Student: The target is an EthD family reductase from Hyphomicrobiales: MHKLIALYNHPADIIQFRQHLEQVHLPLVSKFQNLRAMRHAFDIAGGDNSPYYALVECEFDTRDAMQAALDSPEGAAAAADVPNYAAAGVTILTYEVAAQLRCERFSGDAR

The starting nanobody, numbered sequentially, is: QVQLQESGGGLVQAGGSLRLSCAASGNIRRLLFAGWYRQAPGKEREFVAGISHKGITLYADSVKGRFTISRDNAKNTVYLQMNSLKPEDTAVYYCAVIRSVDYSSGIWLLYWGQGTQVTVSS

Tutor: All structures and binding outcomes here come from computation, not measurement.

Student: Does S52F/I56H retain, exceed or fall short of the starting design's binding?

Tutor: It is predicted to fall far short. In CDR2, Phe52 gains packing against target Ala76 and Ala79, but His56 gives up isoleucine's hold on target Ser72, Pro73 and Ala76. Binder Lys54 also leaves target Asp71. Either substitution could be responsible.

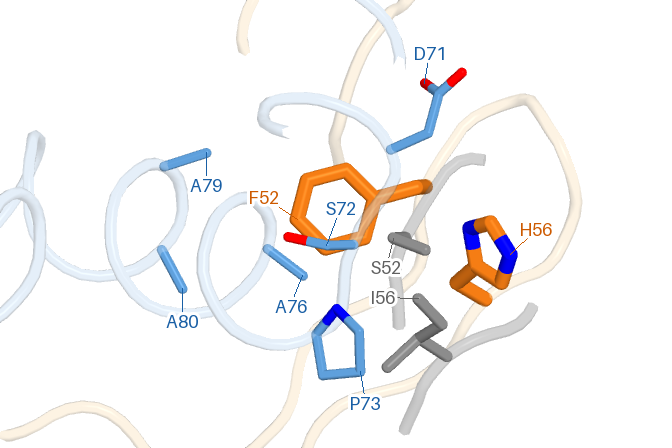
S52F/I56H near target Ser72, Pro73, Ala76 and Ala79, with old side chains gray, new ones orange and target residues blue. In every panel, a dashed line is a polar contact in that particular model; only those that persist from model to model count as bonds in the text.

Student: How does H53N/L110S rate?

Tutor: Harmful, most likely. Binder position 53 loses only a faint contact. In CDR3, Leu110 rests on target Pro83, whereas small, polar serine merely grazes Ala86 and Ala87. Losing that hydrophobic contact is the likelier cause.

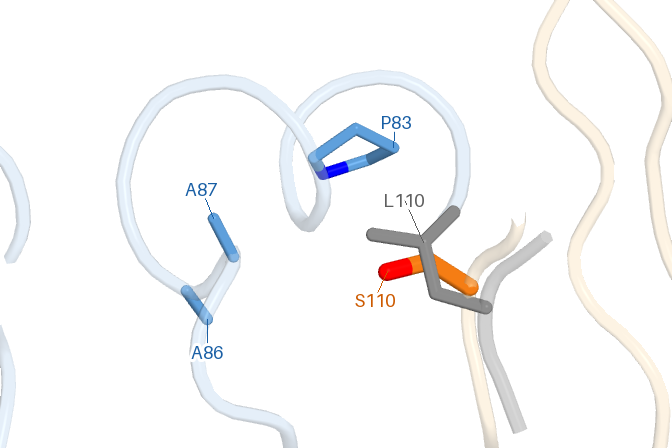
L110S beside target Pro83, Ala86 and Ala87.

Student: Is F33N/G106D/W108L a gain or a loss?

Tutor: A large predicted loss, with no reliable placement on the target. In the starting design, CDR1's Phe33 covers target Ala79 and Ala80, while CDR3's Gly106 makes a backbone hydrogen bond to target Ile92 and Trp108 packs against it. The individual effects cannot be separated.

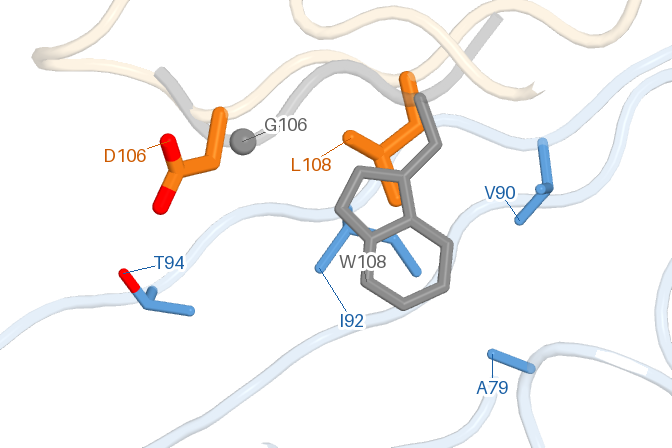
W108L and G106D with target Val90, Ile92 and Thr94.

Student: Does S100R weaken binding?

Tutor: No, it is predicted to strengthen it, so this becomes the template, the design carried forward. Ser100 in CDR3 has no stable contact, and arginine lands near the target's like-charged Arg63, which hardly explains a gain. The binder shifts, however: Ala96 reaches target Pro83, Ile98 moves from Pro83 to Val82, and Gly106 switches its backbone bond from Ile92 to Thr94. That reseating may be the benefit.

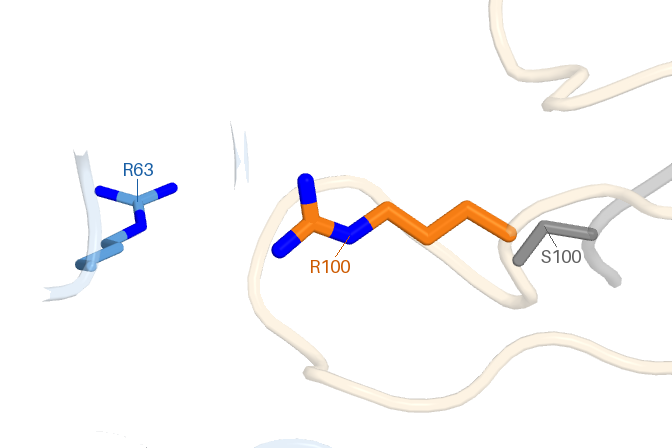
S100R near target Arg63.

Student: I need binding at least as good as the template's. Does G106N/L110F clear that bar?

Tutor: No, it is expected to fall short. Asn106 keeps the backbone bond to target Thr94, and Phe110, like leucine, lies against target Pro83 and Val90. Binder Trp108 reaches target Leu70, but Ile98 loses target Val82, perhaps displaced by the bulkier ring.

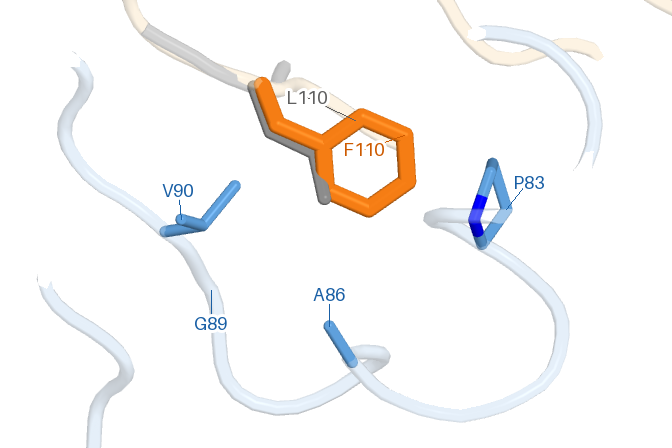
L110F with target Pro83 and Val90.

Student: Where does L110I stand against the template?

Tutor: Far below it in predicted binding. Isoleucine trades target Pro83 and Val90 for Val82, and binder Ala96, Ile98 and Leu109 all lose packing. The two side chains are isomers, so shape apparently matters: branching next to the backbone seems to fit poorly here.

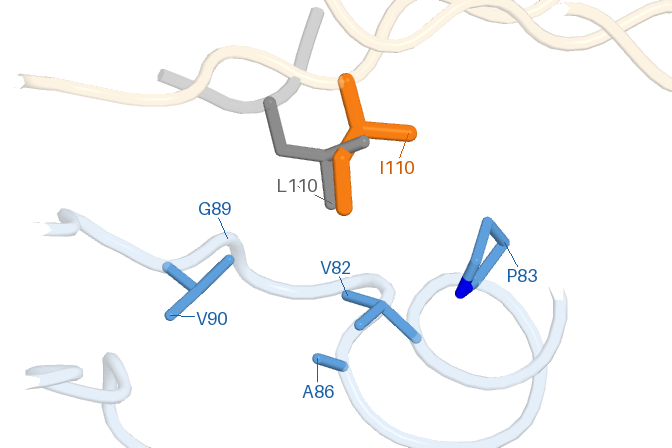
L110I among target Val82, Pro83 and Val90.

Student: How would you rate I56G/I107Q?

Tutor: Very harmful, most likely. Gln107 keeps isoleucine's contact with target Leu93 and adds Thr91. Glycine at 56 has no side chain to cover target Ser72, Pro73 and Ala76, which probably costs more, although neither substitution is isolated.

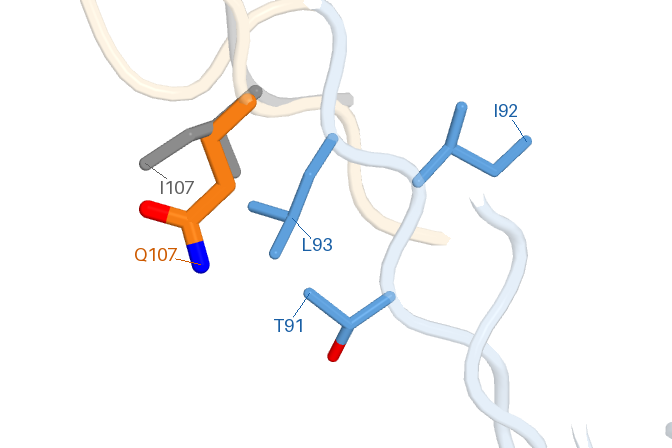
I107Q along target Thr91, Ile92 and Leu93.

Student: Gain or loss for F33Y/G106N?

Tutor: A predicted gain, and the new template. Tyr33 preserves the aromatic face over target Ala79 and Ala80, whose small side chains let a ring lie close to the helix. Asn106 retains the backbone pairing with target Thr94. No new contact accounts for the improvement, and neither substitution can take sole credit.

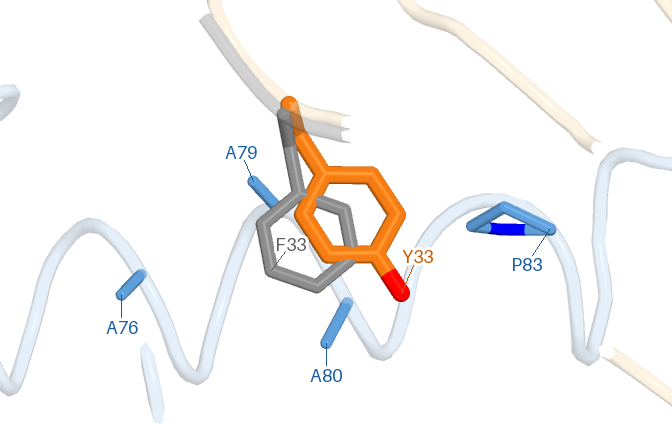
F33Y over target Ala79 and Ala80.

Student: Does N106D/I107V/L109S weaken binding?

Tutor: No, predicted binding is about the same, and the template stays. Asp106 still pairs with target Thr94, and Val107 still meets Leu93. Ser109 loosens leucine's contact with target Thr91, while binder Ile98 picks up Ala79. This stretch may tolerate change because its hydrogen bonding relies on the backbone.

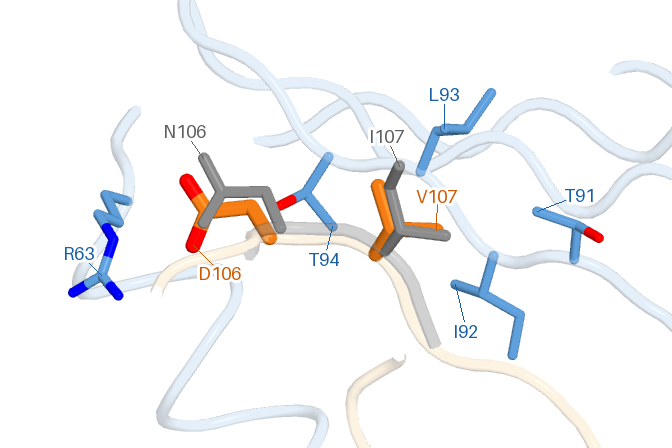
N106D and I107V beside target Leu93 and Thr94.

Student: Is I56R/L109I/L110G at least as good as the template?

Tutor: No, it is predicted to be much worse. Arg56 hydrogen-bonds to target Asp71's backbone but leaves Ala76, and binder Lys54 gains a salt bridge to Asp71. Meanwhile Ile109 only brushes target Thr91, Gly110 abandons Pro83, and framework Trp112 loses its bond to target Ala87. The new polar contacts apparently cannot make up for those losses.

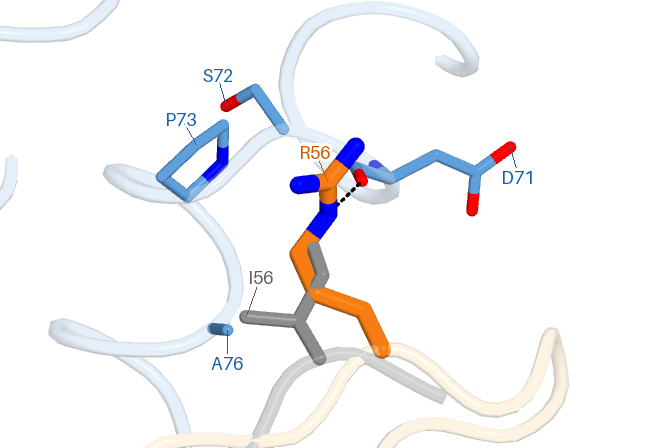
I56R near target Asp71, Ser72, Pro73 and Ala76.

Student: Does S52F/L109A exceed, match or trail the template?

Tutor: It trails badly in the predictions. Phe52 again reaches target Ala76 and Ala79, but binder Tyr33 loses Ala79 and Ile56 loses Ser72 and Pro73, suggesting that the ring crowds its neighbors. Ala109 also gives up target Thr91. The Lys54 salt bridge to target Asp71 reappears without rescuing the design.

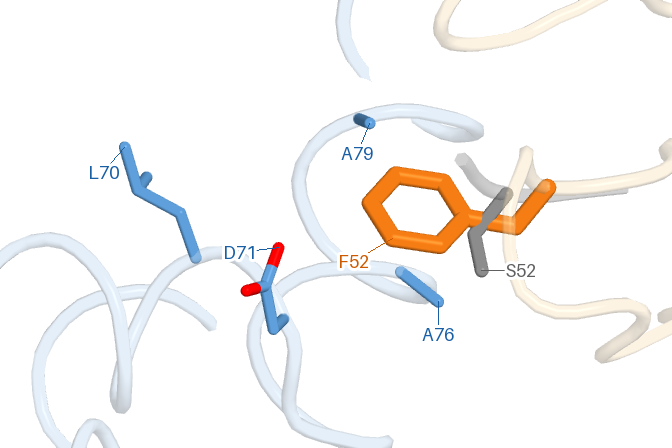
S52F beside target Ala76 and Ala79.

Student: What rating does W108Y/L109Y/L110Y get?

Tutor: Very harmful, by prediction. Tyr108 and Tyr109 keep the contacts with target Ile92 and Thr91. Tyr110 extends from target Pro83 to Val82, Val90 and Ile92, and bonds to Ala79's backbone. Yet binder Ile56, Ala96 and Ile98 each lose packing, so the larger residue may gain its contacts at their expense.

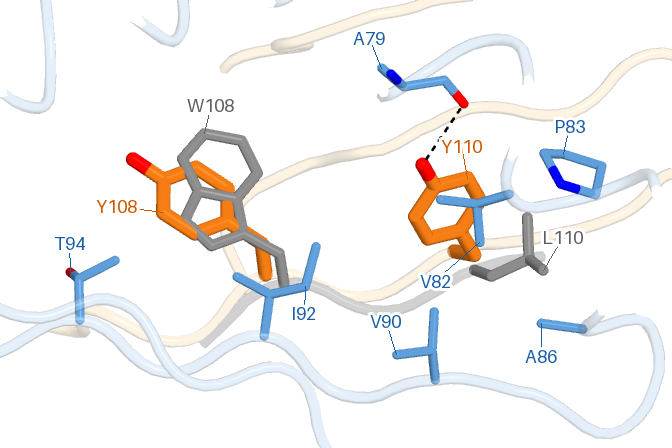
L110Y and W108Y near target Val82, Pro83, Val90 and Ile92.

Student: Is K54A/W108M a gain or a loss?

Tutor: Seemingly neither in predicted binding, so the template is unchanged. Ala54 still touches target Asp71, suggesting lysine's charge is dispensable. Flexible, hydrophobic Met108 keeps both the packing and the backbone bond that tryptophan makes with target Ile92.

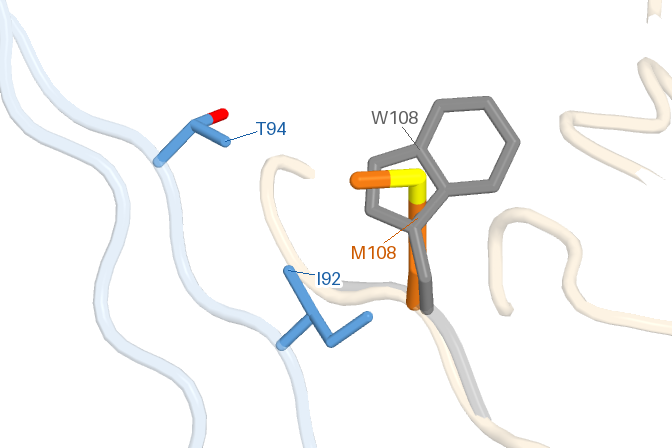
W108M beside target Ile92 and Thr94.

Student: Does H53G/D102R/W108M weaken binding?

Tutor: No, it is expected to strengthen it, and this becomes the template. Gly53 drops a marginal contact with target Asp71, and binder position 102 makes no lasting contact before or after. Met108 holds target Ile92, and Leu110 adds target Val90, but both also happen in the preceding, neutral trial. The contacts leave this gain unexplained.

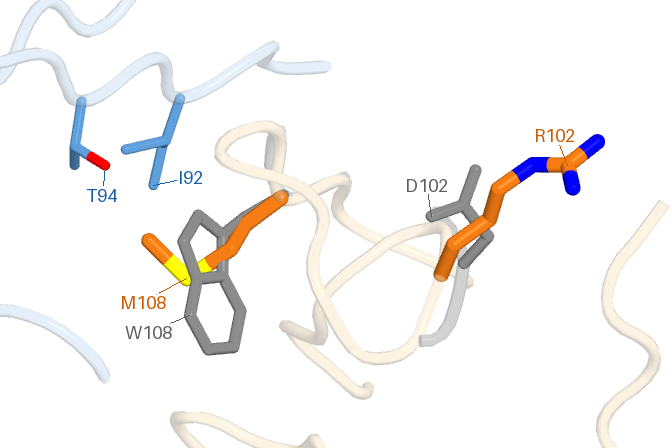
W108M and D102R, with target Ile92 and Thr94.

Student: Does L32F/I98L at least match the template?

Tutor: No, its predicted binding is lower. In CDR1, Phe32 turns a glancing contact with target Leu70 into packing on Leu70 and Ala79. Leu98, however, moves from target Val82 to Ala79. Losing Val82 may outweigh the added packing.

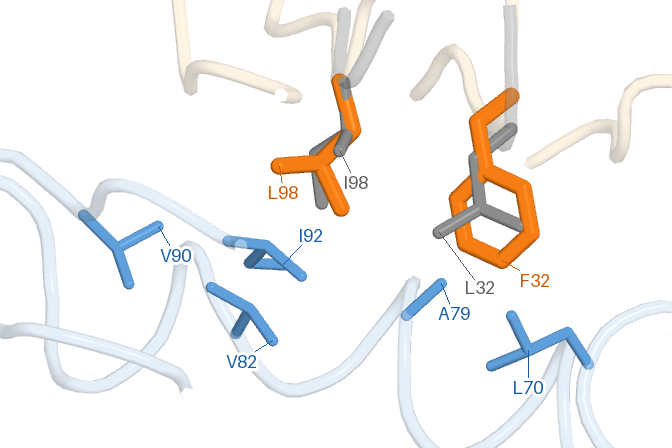
I98L and L32F near target Leu70, Ala79 and Val82.

Student: Does Y33K/L58M retain the template's binding?

Tutor: It is predicted to fall far short, with no dependable bound arrangement. In the template, Tyr33 covers target Ala79 and Ala80, and CDR2's Leu58 meets Ala76. Charged lysine probably suits that nonpolar patch poorly, though Met58 may contribute.

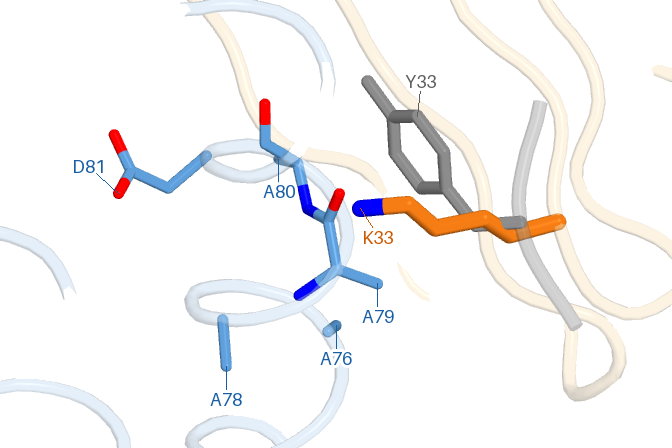
Y33K laid onto the template's pose, near target Ala79 and Ala80.

Student: Which design is best overall?

Tutor: The one carrying F33Y/H53G/S100R/D102R/G106N/W108M, with a confidently modelled interface and far better predicted binding than the start: QVQLQESGGGLVQAGGSLRLSCAASGNIRRLLYAGWYRQAPGKEREFVAGISGKGITLYADSVKGRFTISRDNAKNTVYLQMNSLKPEDTAVYYCAVIRRVRYSSNIMLLYWGQGTQVTVSS

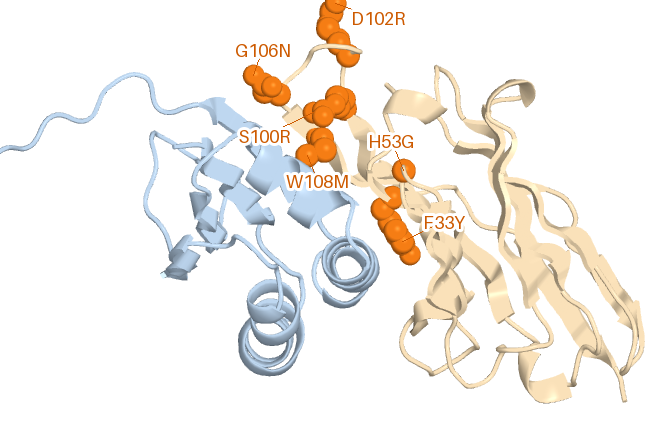
The final complex, with the target pale blue, the binder pale orange and side chains that differ from the start as orange spheres.

Student: What does this target want from a binder?

Tutor: The predictions favor closely fitted hydrophobic packing on its helices and backbone pairing with its strand. On the binder, that means an aromatic residue at 33 over target Ala79 and Ala80, Ile56 on Ser72, Pro73 and Ala76, Ile98 on Val82, and Leu110 on Pro83 and Val90. Framework Tyr37, Phe47 and Trp112 complete the surface against target Ala80, Pro83 and Ala87.

Binder positions 106 and 108 bond to the backbone of target Thr94 and Ile92 and allow more variety, with tryptophan or methionine serving at 108. Arg100 is favored too, perhaps indirectly.

The predictions argue against replacing Leu110, even with isoleucine. Though seen only in combinations, a bulky ring at 52, nonaromatic polar residues at 33 and replacements for Ile56 also fare badly. Above all, avoid adding contacts that displace existing packing.